# Tuning an antibody Fv against NapD

The target is the chaperone NapD from an unclassified Acidobacteriota bacterium: MNIASLLIYVEPQWTTHARVQLEQLPGVEVHAATAEGRLVVTVEKGDDLEMSRAIEQLGAVRGVRATTLVYHHSEPLEDESPAEGER

The starting Fv, numbered sequentially along each chain: VH: EVQLLESGGGLVQPGGSLRLSCAASGFTISGPNMNWVRQAPGKGLEWVSSIFVDVGETYYADSLKGRFTISRDNSKNTLYLQMNSLRAEDTAVYYCARLGSSENAIWGQGTLVTVSS VL: QSVLTQPPSASGTPGQRVTISCTGTSSAFGDSNYVSWYQQLPGTAPKLLIYGNNNRPSGVPNRFSGSKSGTSASLAISGLRSEDFADYYCGTLDLLIVENVFGGGTRLEIK

Folding the sequences together gives this model.
Amino acid sequence: MNIASLLIYVEPQWTTHARVQLEQLPGVEVHAATAEGRLVVTVEKGDDLEMSRAIEQLGAVRGVRATTLVYHHSEPLEDESPAEGER
Amino acid sequence: EVQLLESGGGLVQPGGSLRLSCAASGFTISGPNMNWVRQAPGKGLEWVSSIFVDVGETYYADSLKGRFTISRDNSKNTLYLQMNSLRAEDTAVYYCARLGSSENAIWGQGTLVTVSS
Amino acid sequence: QSVLTQPPSASGTPGQRVTISCTGTSSAFGDSNYVSWYQQLPGTAPKLLIYGNNNRPSGVPNRFSGSKSGTSASLAISGLRSEDFADYYCGTLDLLIVENVFGGGTRLEIK
């Protein structure tokens, strides 16, 4: 399980376009947008590789000039408790 | 081992200037977003400033009235806080920190700034 | 003033459980905001205790736990020990204005 919160910085005239494109990406939710062109986004993916690919996709959306990770948590997906396996 | 070490604190007169340094080891200062947080004697934590390295932006608490500037020197792996027009209410321990966006949050030990005649 | 509100003090006896609250505005404590908790022992720098509402970093005992629901977050400490005497701060990043905010802190006294 891999969860991230990001700020996405978009040229203001592209904000609506970028929001629509980001919302179409699997596991990506757009929670808010500011007048300055900042989008608040969460990403949920199954593993680190999928998360890395998703973050690359965020940066590739037209009008996006930068992204920054503000929260990240990852842990192994197991059929049993990860804490028990890590003792 | 990941560490942050602040320096540059001391006694300064009102209206004076001081530059704080924070040397990072065990990680590259240009990777994470970095912060300055201060704590006046007997008081709580007060966020001062952040630098968001991926977007090249800096942010400041409104109460500072444009007197402080956060910056970094990637070649020295060091964060800075330039403090100008210092006042008695700026007296505090100043911490540099990676705040709790992940398990990698860490604080330095702090450096004391005393603003007094 | 603090965007996050904490009680100024809390107390408990050894072995008991205590809960410290942190209440924020909907803008600071929305669904995309995550709360962190910091422990500050007397005379020391703060240390991360909980991140992401309820995650313990390596080395933090499991008697510390966190939760967040709506605009309220809680730090719970079970099996209280004398070494838990400290100030506890909640914090979050307000993503709309890009400012870190802290609660006012809670002084936990043991007995």

All structures and swap effects here come from computer prediction, not measurement.

## The CDR-L1 and CDR-H3 loops

Q: Light Y34, in CDR-L1, rests against target Y71. Is light Y34F likely to gain or lose affinity?

A: Likely neither, so the starting design remains the baseline. Phenylalanine keeps the Y71 contact, suggesting the hydroxyl is dispensable, though heavy N33 loses its hydrogen bond to target T68.

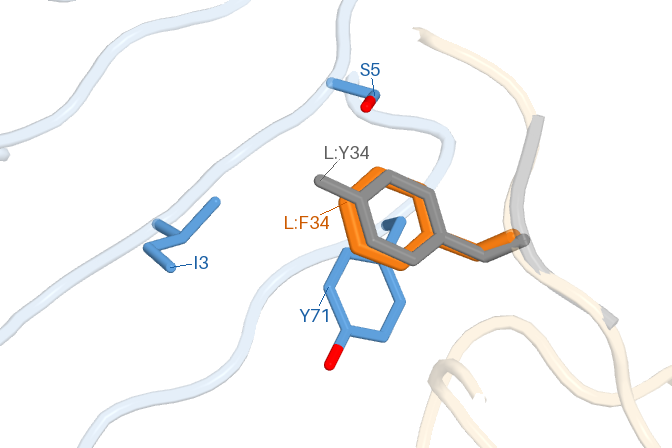
Light Y34F near target I3, S5 and Y71, with the old side chain gray, the new one orange and target residues blue. Each close-up shows one of several predicted models, with close polar atoms joined by dashes; the text follows the consensus of the predictions, so the two can differ.

Q: Heavy S101, in CDR-H3, shares a backbone hydrogen bond with target H72, while light D31 has no steady contact. True or false: heavy S101E + light D31E binds about as well as the baseline?

A: False; it is predicted to bind better and becomes the baseline. Heavy E101 keeps the bond and reaches target V70, and light E31 grazes target H31. Heavy N33 bonds to the target L69 backbone, and heavy F52 meets target L7 and V70. Longer side chains may help, but this round cannot divide the credit.

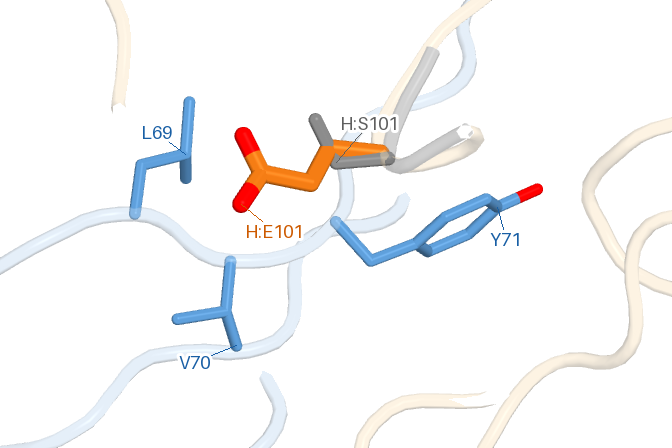
Heavy S101E beside target L69, V70 and Y71.

## The heavy-chain loops

Q: Heavy D54, in CDR-H2, only brushes target T67 and T68. What is the binding outcome of heavy D54N?

A: A predicted improvement, and the swap is kept. Asparagine forms a hydrogen bond to the T67 backbone, plausibly because its amide can donate one where aspartate cannot. Later models show only a faint contact, so this explanation is tentative.

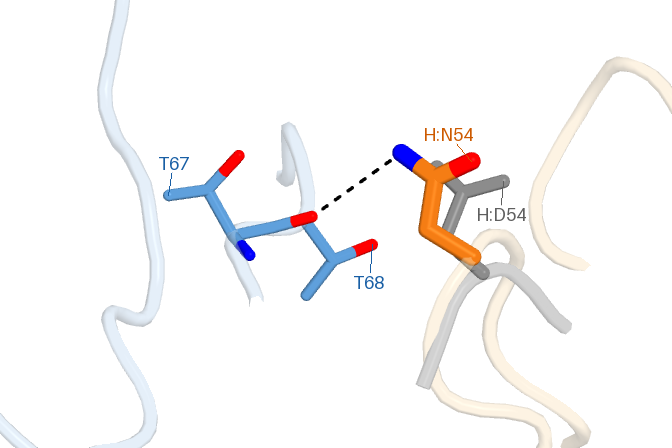
Heavy D54N beside target T67 and T68.

Q: In CDR-H3, heavy G100 lightly touches target Y71, and heavy S102 skims target H72. How would heavy G100F + S102E change the interaction?

A: It is expected to weaken it, so the baseline stays. Both larger residues remain marginal contacts, and light E31 slips off target H31. The added bulk seems to buy little, though either swap could be responsible.

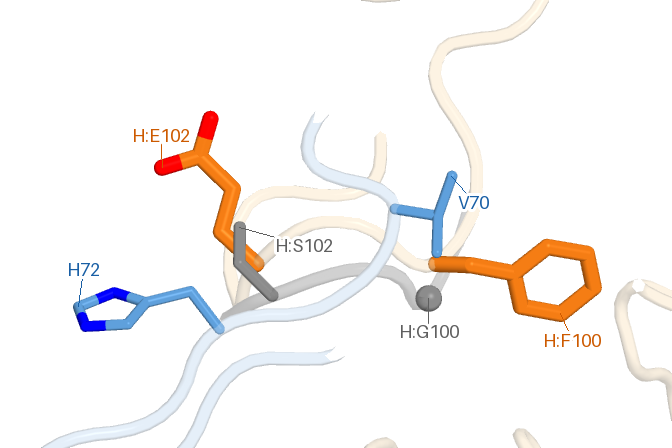
Heavy G100F + S102E near target V70 and H72.

## CDR-L1 beside target S5

Q: Light S32 lies against target H31 and hydrogen-bonds through its backbone to target S5. If built, would light S32G beat the baseline?

A: By prediction, most likely yes, and it is carried forward. Glycine keeps the bond and gives up H31, while light Y34 gains contact with S5 and heavy F52 leaves target V70. Removing the side chain may let the loop settle closer.

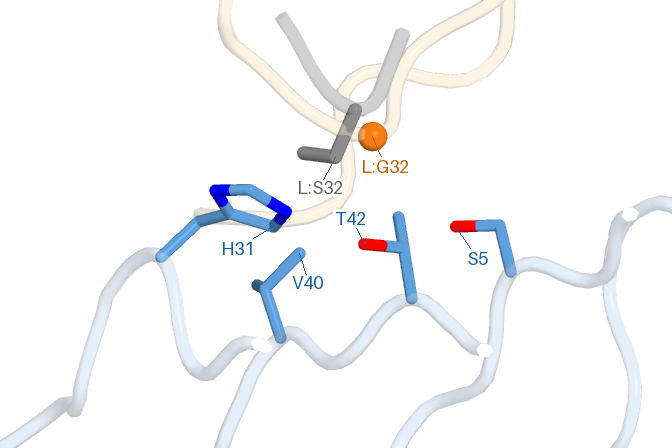
Light S32G among target S5, H31, V40 and T42.

Q: Light G32 now holds target S5 through its backbone. Is light G32Q an upgrade?

A: No, it is a predicted downgrade. Glutamine reaches target H31, but the S5 bond disappears, as do the contacts of light Y34 with S5 and light E31 with H31. A long side chain probably props the loop away from the strand.

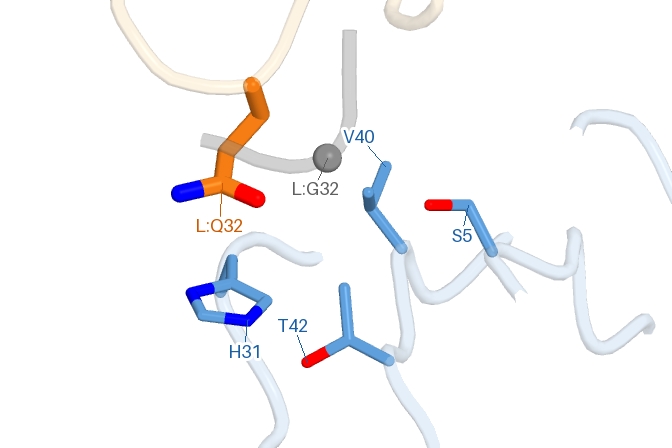
Light G32Q among target S5, H31, V40 and T42.

## The central loops and the target's strands

Q: Heavy N54 sits at the fringe of target T67, and light V98, in CDR-L3, leans on target L7 and R38. Is heavy N54Q + light V98Q likely to gain or lose affinity?

A: Likely to lose a great deal. Heavy Q54 shifts to target T68, light Q98 retains only L7, and light L96 loses its backbone bond to R38. Loosening the hold on R38 may matter, but neither swap is tested alone.

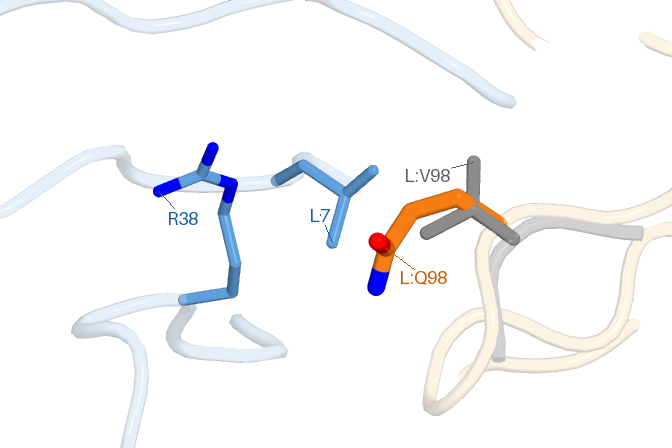
Light V98Q beside target L7 and R38.

Q: Heavy E101 pairs backbone to backbone with target H72. True or false: heavy E101N and the baseline bind about equally?

A: False; its computed binding is far worse. Asparagine keeps the bond and even lies against target V70 and Y71, so the contacts don't explain the drop. Glutamate's charge or length may matter.

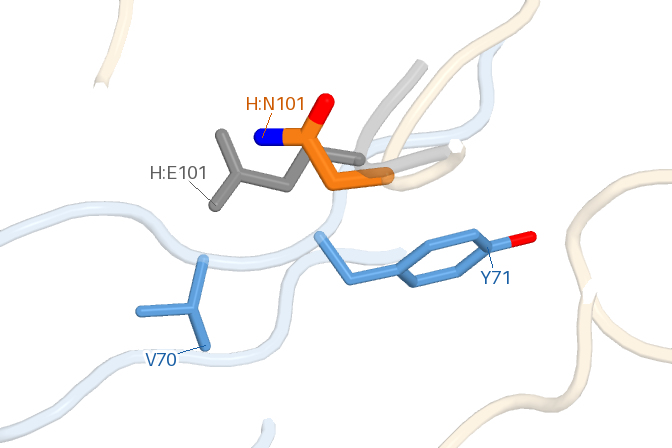
Heavy E101N beside target V70 and Y71.

Q: Light L95, in CDR-L3, nestles among target L7, V40 and V70. What does light L95W do to binding?

A: The prediction is a reduction. Tryptophan keeps V40 but trades L7 and V70 for target A32 and T34, and heavy F52 also loses L7. The ring is probably too large for the hydrophobic spot that leucine fills.

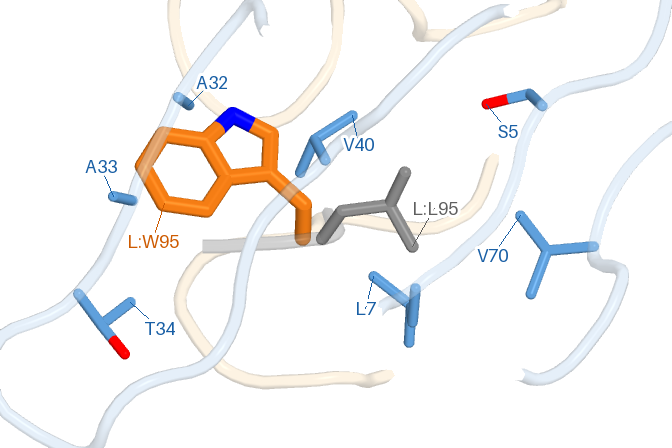
Light L95W among target S5, L7, A32, A33, T34, V40 and V70.

Q: Heavy N54 brushes target T67, while light Y34 covers target S5 and Y71. How would heavy N54G + light Y34L change the interaction?

A: It is predicted to weaken it sharply. The modelled placement is too uncertain to read contacts from, and this round alone cannot say whether losing the amide or the ring matters more.

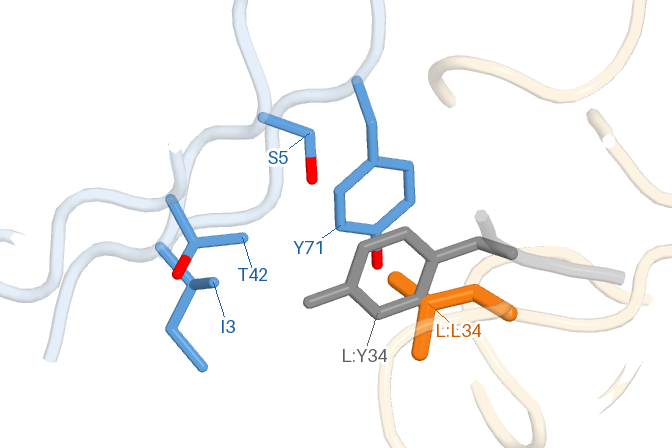
Light Y34L near target I3, S5, T42 and Y71.

Q: Heavy E101 and light G32 make backbone bonds to target H72 and S5, respectively. Would heavy E101N + light G32V beat the baseline?

A: Probably not; it is computed to fall far short. The H72 bond survives, but valine contacts target H31 in place of the S5 bond. Light E31, Y34 and Y51 also shed contacts. Heavy E101N was already very costly alone, so valine's share is unclear.

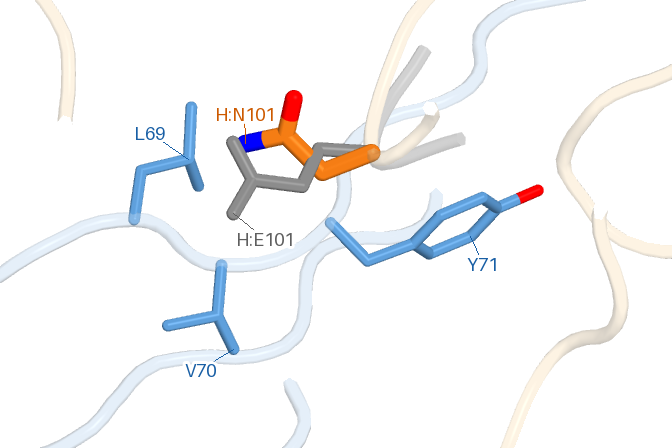
Heavy E101N beside target L69, V70 and Y71.

## The light-chain face

Q: Light L96, in CDR-L3, hydrogen-bonds through its backbone to target R38. Is light L96M an upgrade?

A: No, it is a predicted sideways move, and leucine stays. Methionine preserves the bond and adds contact with target A32 and T34, apparently without benefit. Either hydrophobic side chain seems to serve.

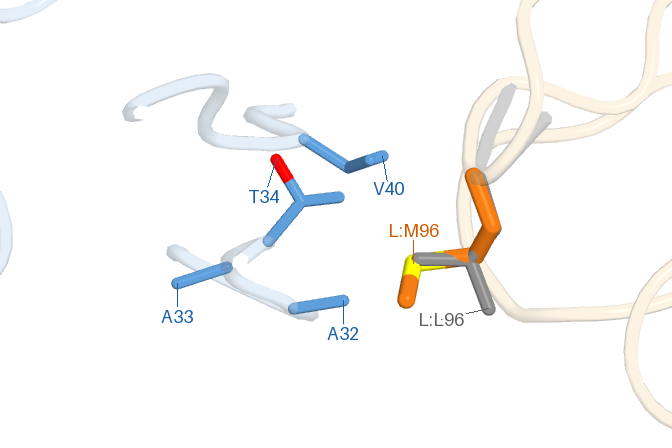
Light L96M near target A32, A33, T34 and V40.

Q: The ring of light Y34 spans target S5 and Y71. Is light Y34I likely to gain or lose affinity?

A: Likely to lose, and heavily. Isoleucine touches Y71 but misses S5, and heavy F52 comes off target L7. Since phenylalanine was tolerated in the starting design, a flat ring seems to offer something that hydrophobicity alone does not.

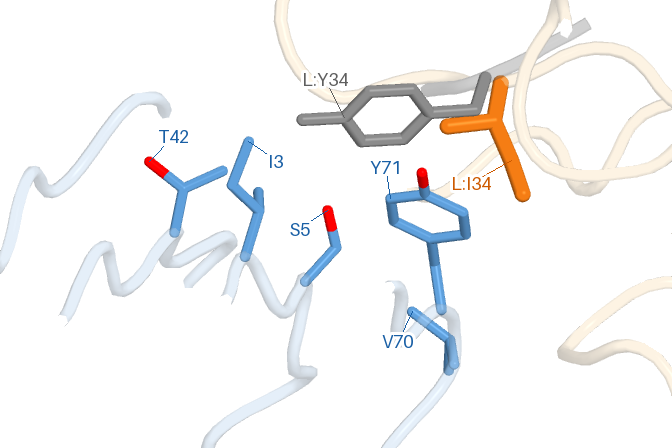
Light Y34I among target I3, S5, T42, V70 and Y71.

Q: Light L96 holds target R38 through its main chain. True or false: light L96G binds about as well as the baseline?

A: False; it is predicted to bind much worse. Glycine loses the bond and only skims target T34 and R38. New contacts from heavy F52 and E57 do not compensate. Leucine or methionine may steady the loop so its backbone can bond, whereas glycine leaves it too flexible.

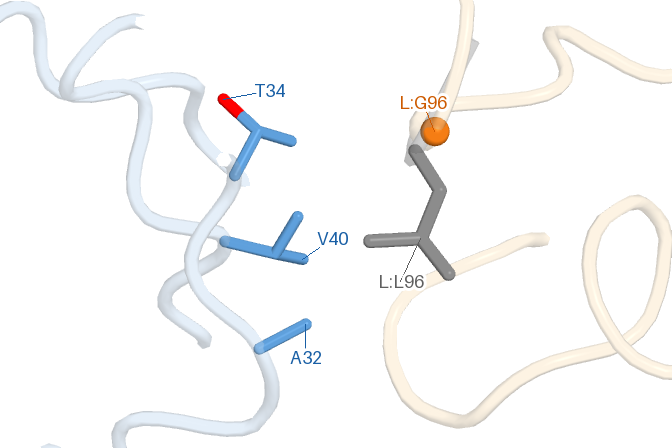
Light L96G near target A32, T34 and V40.

Q: Light Y34 meets target S5 and Y71, and light G52, in CDR-L2, just reaches Y71. What is the binding outcome of light Y34W + G52W?

A: A large predicted reduction. Light W52 spreads over target I3, Y71 and H73, but light W34 misses S5. The framework residue light Y51 loses its Y71 contact and its hydrogen bond to H73. Crowding is plausible, though neither tryptophan can be singled out.

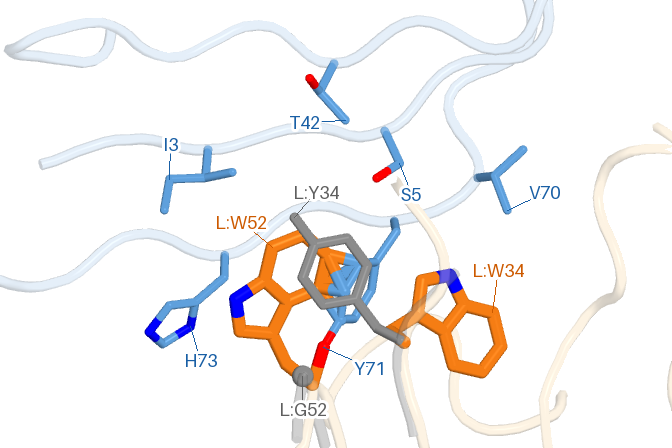
Light Y34W + G52W among target I3, S5, T42, V70, Y71 and H73.

Q: With light Y34 on target S5 and Y71, how would light Y34L by itself change the interaction?

A: It is expected to weaken it greatly. Leucine keeps Y71 but loses S5, and the bond from light G32 to S5 goes too. This echoes isoleucine and shows that the swap is costly even without heavy N54G.

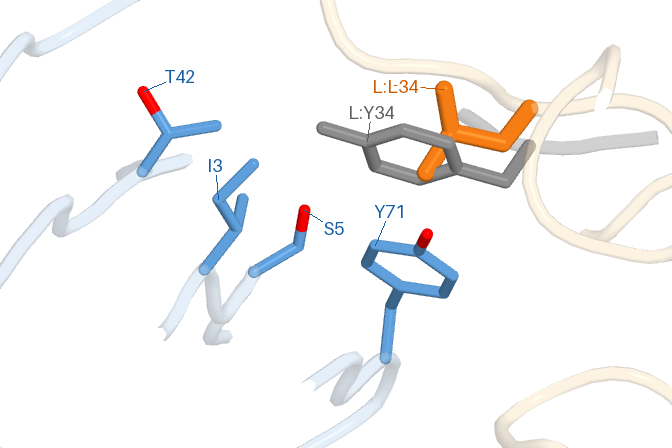
Light Y34L near target I3, S5, T42 and Y71.

## What NapD asks of a binder

The best design carries heavy D54N + S101E and light D31E + S32G. It is predicted to bind far better than the start, with moderate confidence in the modelled interface.

Its sequence: VH: EVQLLESGGGLVQPGGSLRLSCAASGFTISGPNMNWVRQAPGKGLEWVSSIFVNVGETYYADSLKGRFTISRDNSKNTLYLQMNSLRAEDTAVYYCARLGESENAIWGQGTLVTVSS VL: QSVLTQPPSASGTPGQRVTISCTGTSSAFGEGNYVSWYQQLPGTAPKLLIYGNNNRPSGVPNRFSGSKSGTSASLAISGLRSEDFADYYCGTLDLLIVENVFGGGTRLEIK

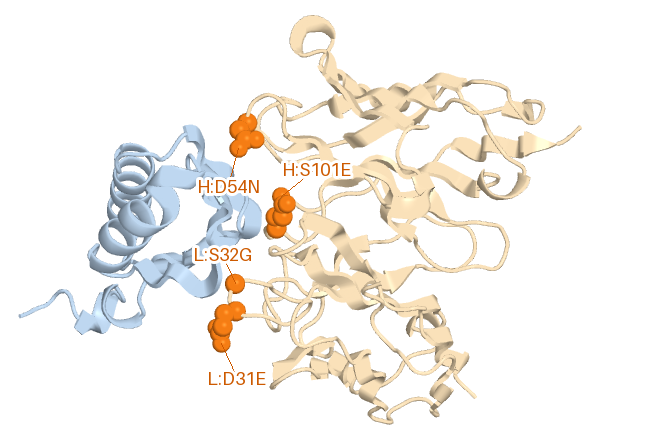
The final complex, with the target pale blue, the binder pale orange and changed side chains as orange spheres.

The predictions favor a binder that lies across NapD's strands, with backbone hydrogen bonds from light G32, light L96 and heavy E101 to target S5, R38 and H72. Hydrophobic light L93, L95 and V98 and heavy F52 cover the patch around target L7, V40 and V70. Light Y34, Y51 and N55 engage target Y71 and H73, while heavy N33 and Y59 bond to target L69 and Y9, though only light Y34 among these is varied.

The favored side chains are tyrosine or probably phenylalanine at light 34, glycine at light 32, leucine at light 95, leucine or methionine at light 96, asparagine at heavy 54 and glutamate at heavy 101. Light E31 is supported only as part of a pair.

The predictions argue against aliphatic residues at light 34, a long side chain at light 32, tryptophan at light 95, glycine at light 96 and asparagine at heavy 101. Extra contacts alone are a poor guide, especially when they displace existing ones.